The target was a bacterial protein of the DUF3237 family.

Target sequence: MALPWPHVAAEQEFPAGNRVLLVLPPEFQPLSGGTKYTVRAGGLGALCTVEGAGYFGARILLPSGSHIHGIEAAFDDNSEHGFGVVALYRSGEGTRDLLGLTPMSLARPLRDVVAFRLADPEIVREGFQYWLQVTLTAPEVCLRFVRVVYRSG

Starting minibinder: SIEELKKKYPKLFKKIKILFKSFESEEEVEKAFKTFKEYSGEYKGIFEGLKDEELIKEDKKIK

All structures and binding effects described here were computed, and none was measured.

The first mutant carried E30K, in binder helix 3, where the glutamate had no regular contact with the target. After E30K, the predicted affinity was higher. The lysine also stayed off the target, and although the binder shifted its position, the contacts did not explain the gain. This mutant became the working design.

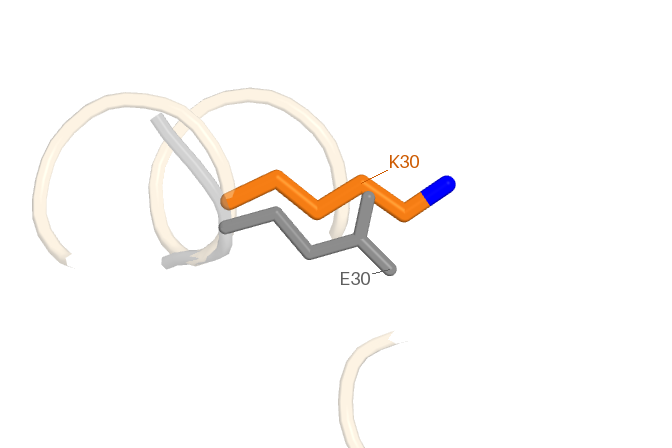
E30K, with the old side chain in gray and the new one in orange; target residues, blue in close-ups, were too distant to draw. Dashes in these pictures mark polar contacts in a single prediction; the text counts only contacts that most of the models share.

The next mutant combined E24Y, F47L, E48A and K60H. Binder loop residue E24 had lain against target R96 and formed a salt bridge with it. F47 and E48 in helix 4 had grazed target L106, while K60 in helix 5 had no regular partner. Under these changes, the computed affinity moved downward. None of the new residues kept a target contact, and the binder docked differently. Losing the salt bridge was a plausible cause, though E24Y was not tested alone. The changes were dropped.

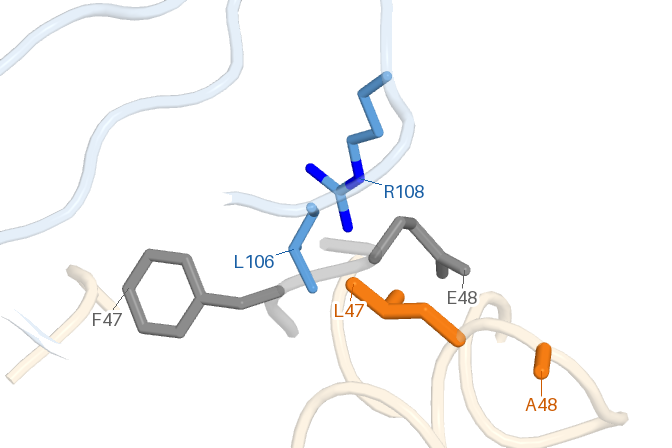
F47L and E48A near target L106 and R108, with the old binder laid onto the new pose.

K15R and I16V altered neighbors in binder helix 2. K15 had hydrogen-bonded to the backbone of target H81 and rested on target F83 and M104, while I16 had just reached M104. Following these changes, the binder was predicted to bind less tightly. R15 lay against H81 and hydrogen-bonded to it, and V16 took over the contacts with F83 and M104 as the binder shifted. Arginine's broader head may have fitted these target loops less well, but the valine could also have been responsible. Neither was kept.

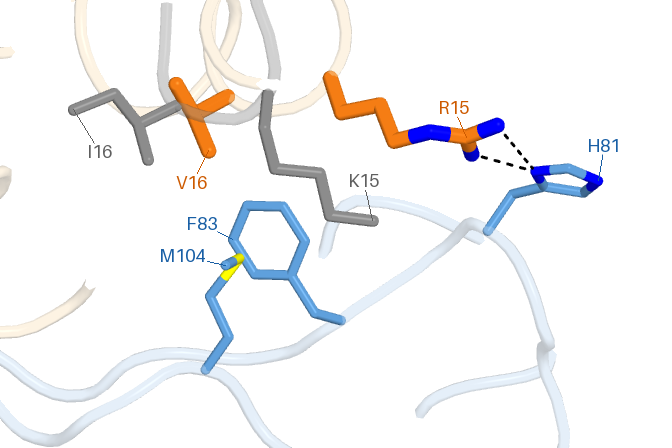
K15R and I16V beside target H81, F83 and M104.

Another mutant paired K15R with E28A. K15 had contacted target H81, F83 and M104, and E28 in helix 3 had formed a salt bridge with target R96 while leaning on target L98. In this mutant, the modelled hold on the target was far weaker. No reliable binding arrangement emerged, so there were no new contacts to read. Alanine removed both the charge and most of the reach of E28, which probably mattered, although K15R may have contributed. The working design stood.

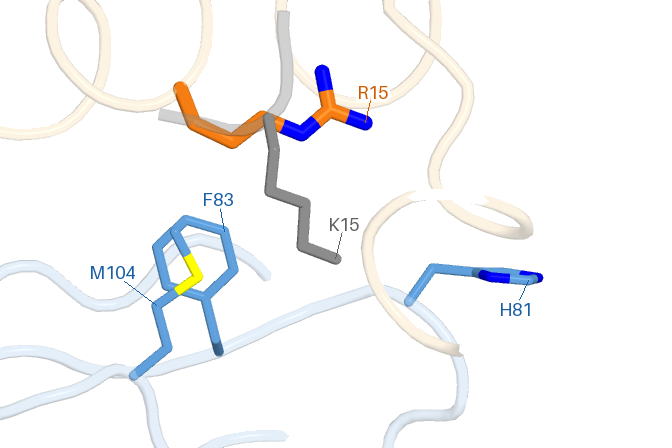
K15R with target H81, F83 and M104.

I18W and L19I changed the hydrophobic face of binder helix 2. I18 had sat against target A53, F83 and T137, with its backbone hydrogen-bonded to target Y55, and L19 had covered V85 and T135 on the target's strands. Once both changes were in the sequence, the expected affinity was much lower, and the binder could not be placed with confidence. Tryptophan may have been too bulky, or isoleucine's branch near the backbone may have spoiled the fit that leucine provided. Both were discarded.

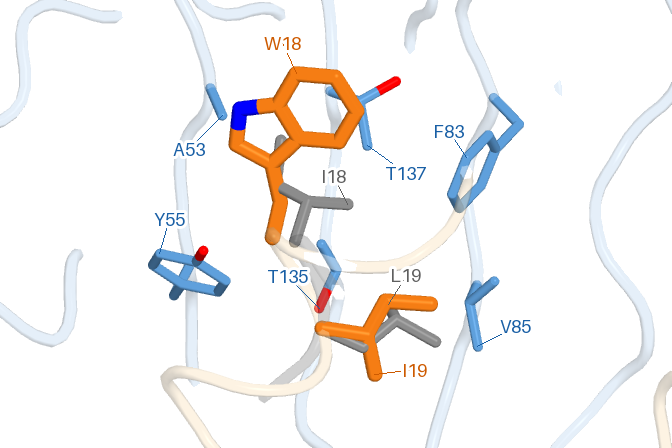
I18W and L19I among target A53, Y55, F83, V85, T135 and T137.

Y39W enlarged an aromatic residue in binder helix 3. The tyrosine had hydrogen-bonded to the backbone of target L101 and lain along target T102 and P103. Once Y39W was made, the predicted interaction was severely undermined, leaving no dependable model of the complex. The wider indole, which also lacked tyrosine's hydroxyl, probably could not be accommodated against this stretch of the target. The working design kept its tyrosine.

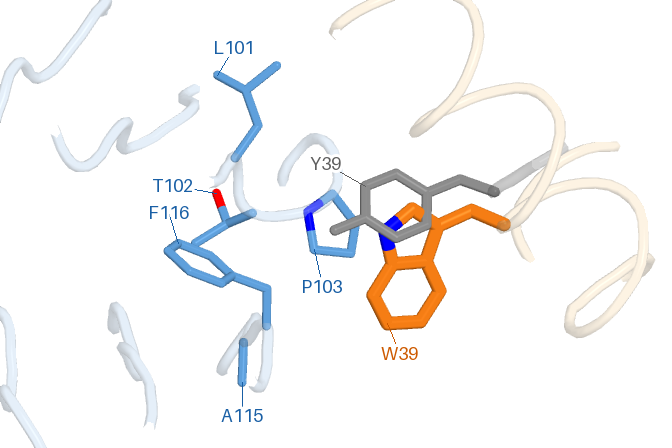
Y39W near target L101, T102, P103, A115 and F116.

Y43R and G49E came together. Y43 in binder helix 4 had rested on target P103, and loop residue G49 had brushed target S105, L106 and A107. After these changes, the predicted affinity was about the same. Neither new side chain held a contact, and the binder shifted, losing the hydrogen bond from its K15 to target H81. The lost contacts apparently added little in this setting, or the shift compensated for them. The pair was not carried forward.

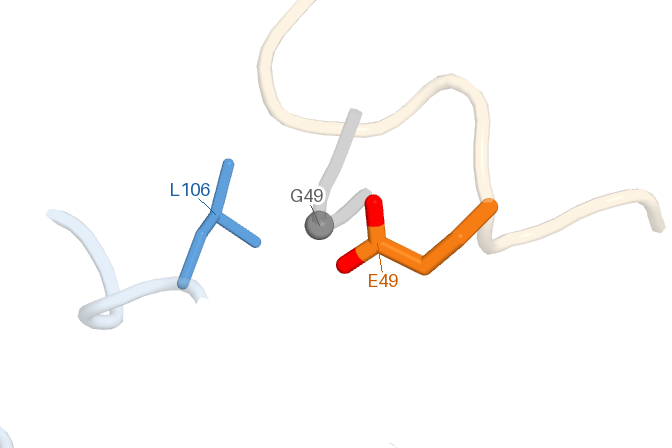
G49E near target L106, with the old binder superimposed on the new pose.

E28Y replaced the helix 3 glutamate that had paired with target R96 and touched target L98. Under E28Y, the computed affinity moved sharply downward, and the binder's position became uncertain. Tyrosine could not supply a negative charge for the arginine, and its ring may also have crowded the site. The change was set aside.

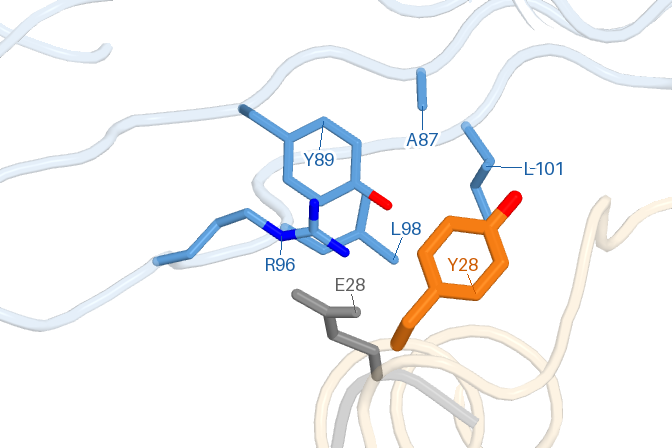
E28Y laid onto the earlier design's pose, with target A87, Y89, R96, L98 and L101.

K61E reversed a charge in binder helix 5, where the lysine had no lasting target contact. Following K61E, the binder was expected to bind about as tightly as the working design. The glutamate found no partner either, which suggested that charge mattered little here. The binder shifted and its F23 left target L98 at no evident cost. K61E was not adopted.

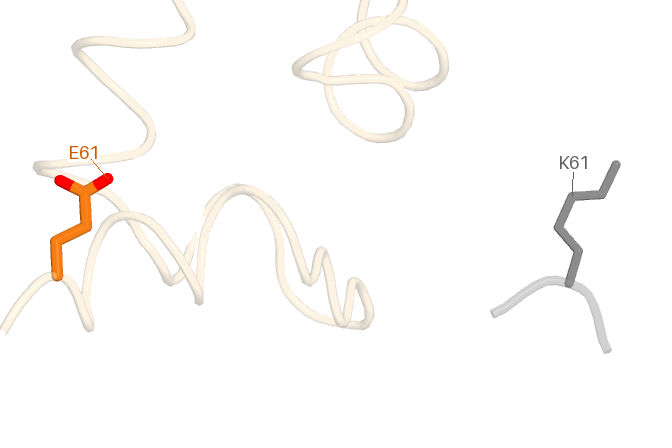
K61E, with the old binder laid onto the new pose and no target residue near enough to draw.

K31P fell within binder helix 3, where the lysine had lain across target L98 and L99. In the K31P mutant, the predicted hold on the target was far weaker, and no trustworthy complex was obtained. Proline lacks the backbone NH that a helix uses for hydrogen bonding, so it probably distorted the segment carrying E28 as well as removing the lysine's contacts. K31 stayed.

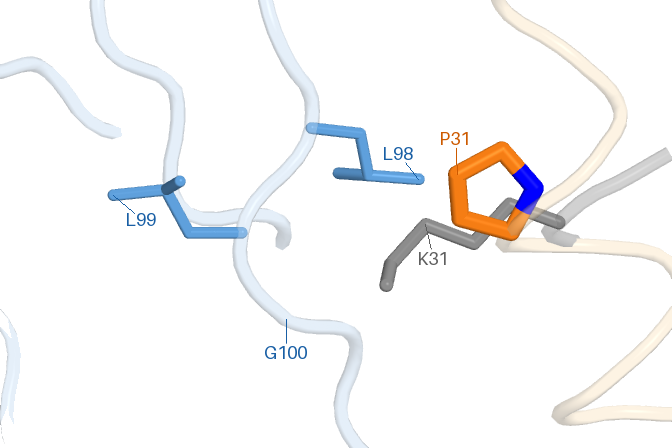
K31P beside target L98, L99 and G100.

D59V exchanged an acidic residue for a hydrophobic one in binder helix 5, at a position with no regular target contact. Once D59V was in the sequence, the modelled affinity was higher. The valine made no contact itself, but the binder shifted so that its K11 met target H81 and its L12 met target F83. Binder K15 moved its hydrogen bond from the backbone of target H81 to that of T137 and left target M104, while binder K21 left target Y55. The benefit was presumably indirect, perhaps through this reseating of helix 2. D59V joined the working design.

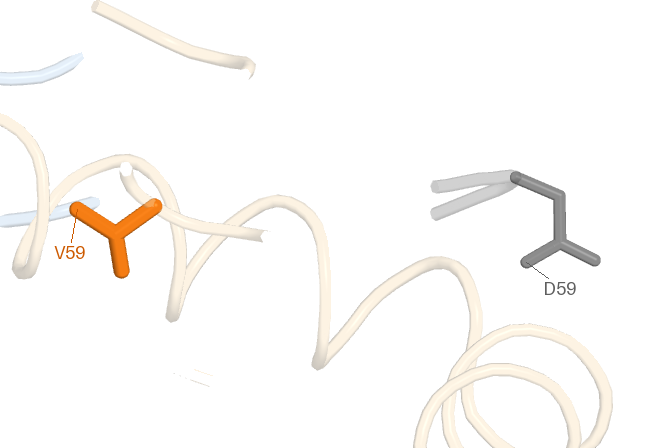
D59V, with the old binder laid onto the new pose and no target residue within drawing range.

The next mutant carried K15P, F36L, Y39K and E42Q. K15 had touched target G82, F83 and T137, hydrogen-bonding to the T137 backbone. In helix 3, F36 had covered target L101, P103 and M104, and Y39 had met target P103 and L106. E42 in helix 4 had grazed target R108. Once these changes were made, the computed interaction was badly undermined. The binder docked differently, with P15 on target F83 and M104, L36 just reaching target L98 and L101, the K39 backbone hydrogen-bonded to that of target A119, and Q42 on target V8 and P103. A proline in helix 2 and the loss of the F36 ring were both plausible causes, but neither was isolated. None of the changes was kept.

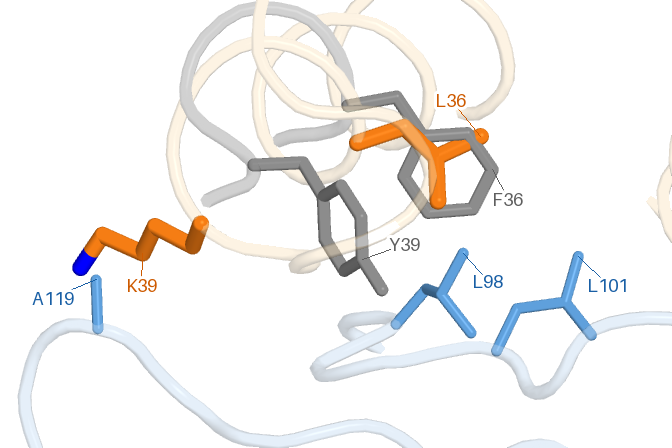
Y39K and F36L with target L98, L101 and A119, the old binder laid onto the new pose.

L12A, I16M and I18F in helix 2 were combined with E28Q in helix 3. L12 and I16 had both rested on target F83, I18 had engaged target A53, Y55 and T137, and E28 had paired with target R96 and touched target L98. After these changes, the predicted affinity was much lower, with no reliable placement of the binder. Glutamine kept the shape of E28 without its charge, and phenylalanine added bulk at position 18. Either could have hurt, as could the changes facing F83, and all were dropped.

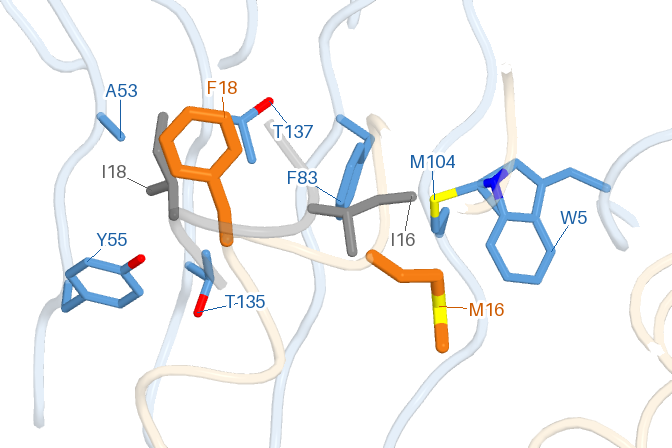
I18F and I16M among target W5, A53, Y55, F83, M104, T135 and T137.

Another mutant brought together I2L in helix 1, I16F and K17L in helix 2, and S40N in a loop. Of the old residues, only I16 had a regular contact, with target F83. Under these changes, the computed affinity moved upward. F16 only brushed F83, and the other new residues held no contact. Binder F23 gained target L98, while binder E28, F36 and Y39 lost target L98, L101 and L106, respectively. These contacts did not explain the gain, and no single change could be credited. The whole set entered the working design.

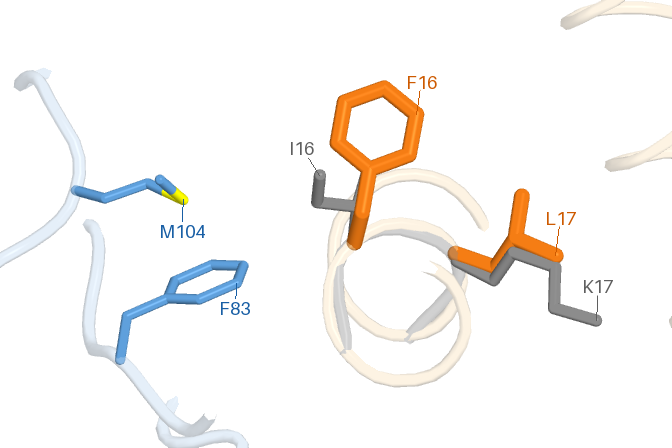
I16F and K17L near target F83 and M104.

E28L put a hydrophobic side chain in place of the helix 3 glutamate, whose remaining contact was the salt bridge to target R96. Following E28L, the binder was predicted to bind less tightly. The leucine settled against target L98, but binder F23 lost that same partner, and the backbone of binder S22 lost its hydrogen bond to R96. A nonpolar contact apparently could not replace the charge pair, consistent with every other mutant that removed E28. The glutamate was retained.

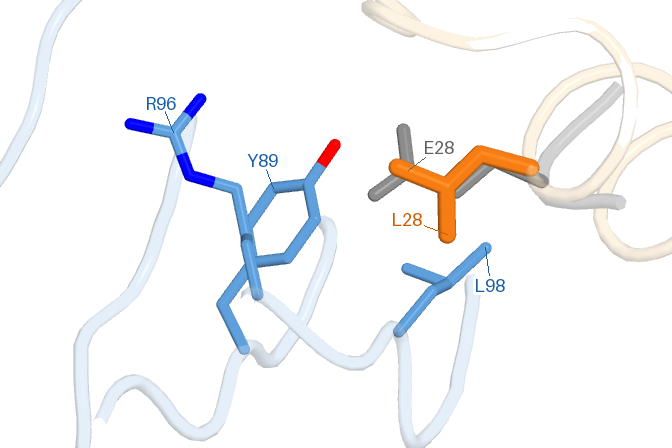
E28L beside target Y89, R96 and L98.

K15N and Y39K were then made together. K15 in helix 2 had lain against target F83 and T137 and hydrogen-bonded to the T137 backbone, while Y39 in helix 3 had rested on target P103. In this mutant, the predicted hold on the target was stronger. N15 stayed against F83 and T137 but hydrogen-bonded to the backbone of target H81. K39 kept the P103 contact, binder E28 gained target Y89, and binder F23 left target L98. The short amide may have suited the H81 loop, and flexible lysine may have fitted where tryptophan had not, though their contributions could not be separated. Both were carried forward.

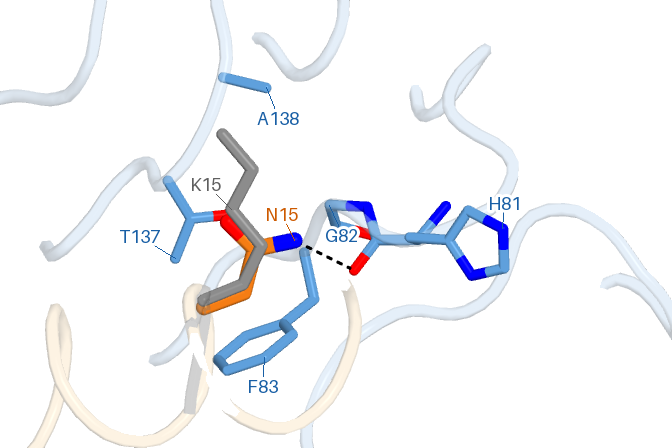
K15N with target H81, G82, F83, T137 and A138.

L12K placed a charge in binder helix 2, where the leucine had made only glancing contact with target H81 and M104. Once L12K was in the sequence, the expected affinity was lower. The lysine lay against H81 and hydrogen-bonded to the backbone of target E80. Binder F23 and T35 gained target L98 and L101, respectively, while binder E28 lost target Y89. The added contacts did not account for the decline, which may have reflected the cost of partly burying a charge. L12 was kept.

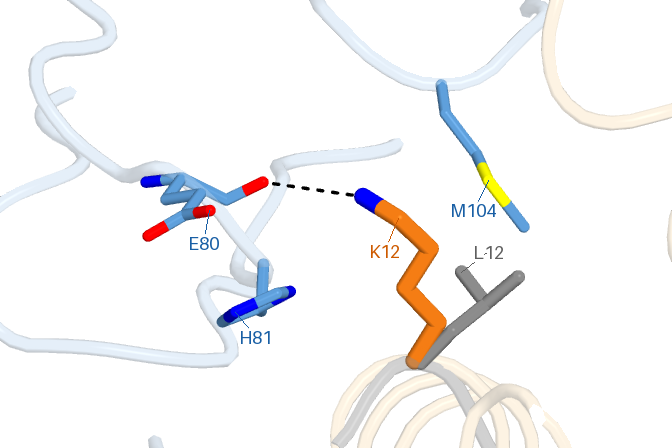
L12K near target E80, H81 and M104.

F16P replaced a helix 2 residue that had only skimmed target F83. Once F16P was made, the modelled interaction was severely undermined, and no credible binding arrangement remained. With so little direct contact to lose, the likelier cause was disruption of the helix that presented N15, I18 and L19. The change was discarded.

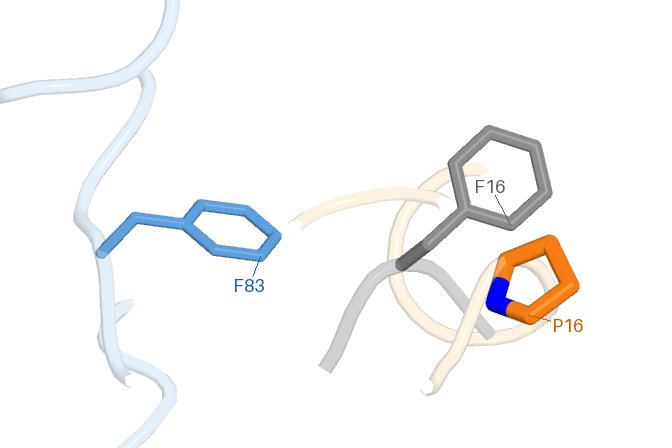
F16P beside target F83.

The best design overall carried I2L, K15N, I16F, K17L, E30K, Y39K, S40N and D59V. It was predicted to bind far better than the starting minibinder, and its interface was modelled with confidence.

Final sequence: SLEELKKKYPKLFKNFLILFKSFESEEEVKKAFKTFKEKNGEYKGIFEGLKDEELIKEVKKIK

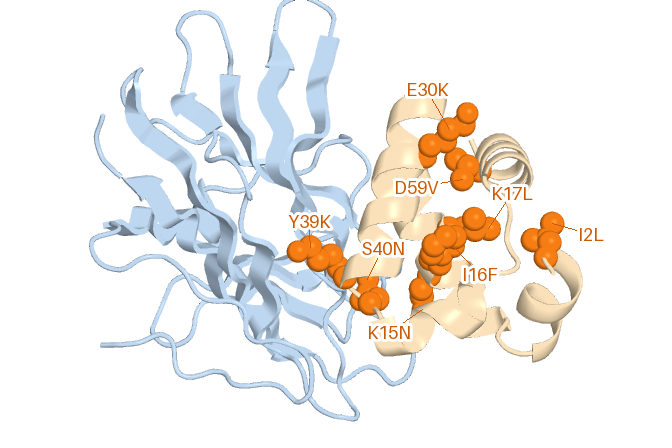
The whole final complex, with the target in pale blue, the binder in pale orange and side chains that differ from the start as orange spheres.

The predictions favored an intact binder helix 2 with medium-sized aliphatic side chains: I18 against target A53, Y55 and T137, and L19 against target F83, V85 and T135. Polar residues flanked them, with binder N15 bonding to the target H81 backbone and the never-varied S22 bonding to target R96 and Q133. They also favored negative charge facing R96, most clearly at binder position 28 and probably at 24.

Along the target loop from P103 to L106, the best design used aromatic F36 and Y43 and flexible K39, although Y43 had been replaceable earlier. Its N40 hydrogen-bonded to the target M104 backbone and to target R111, and its E42 formed a salt bridge with R111, but neither contribution was tested alone. Changes away from the interface, at binder positions 30 and 59, also raised the predicted affinity. The predictions disfavored proline in helices 2 and 3, an uncharged residue at 28, tryptophan at 39, lysine at 12 and, on evidence from combined changes only, arginine at 15 and aromatic bulk at 18.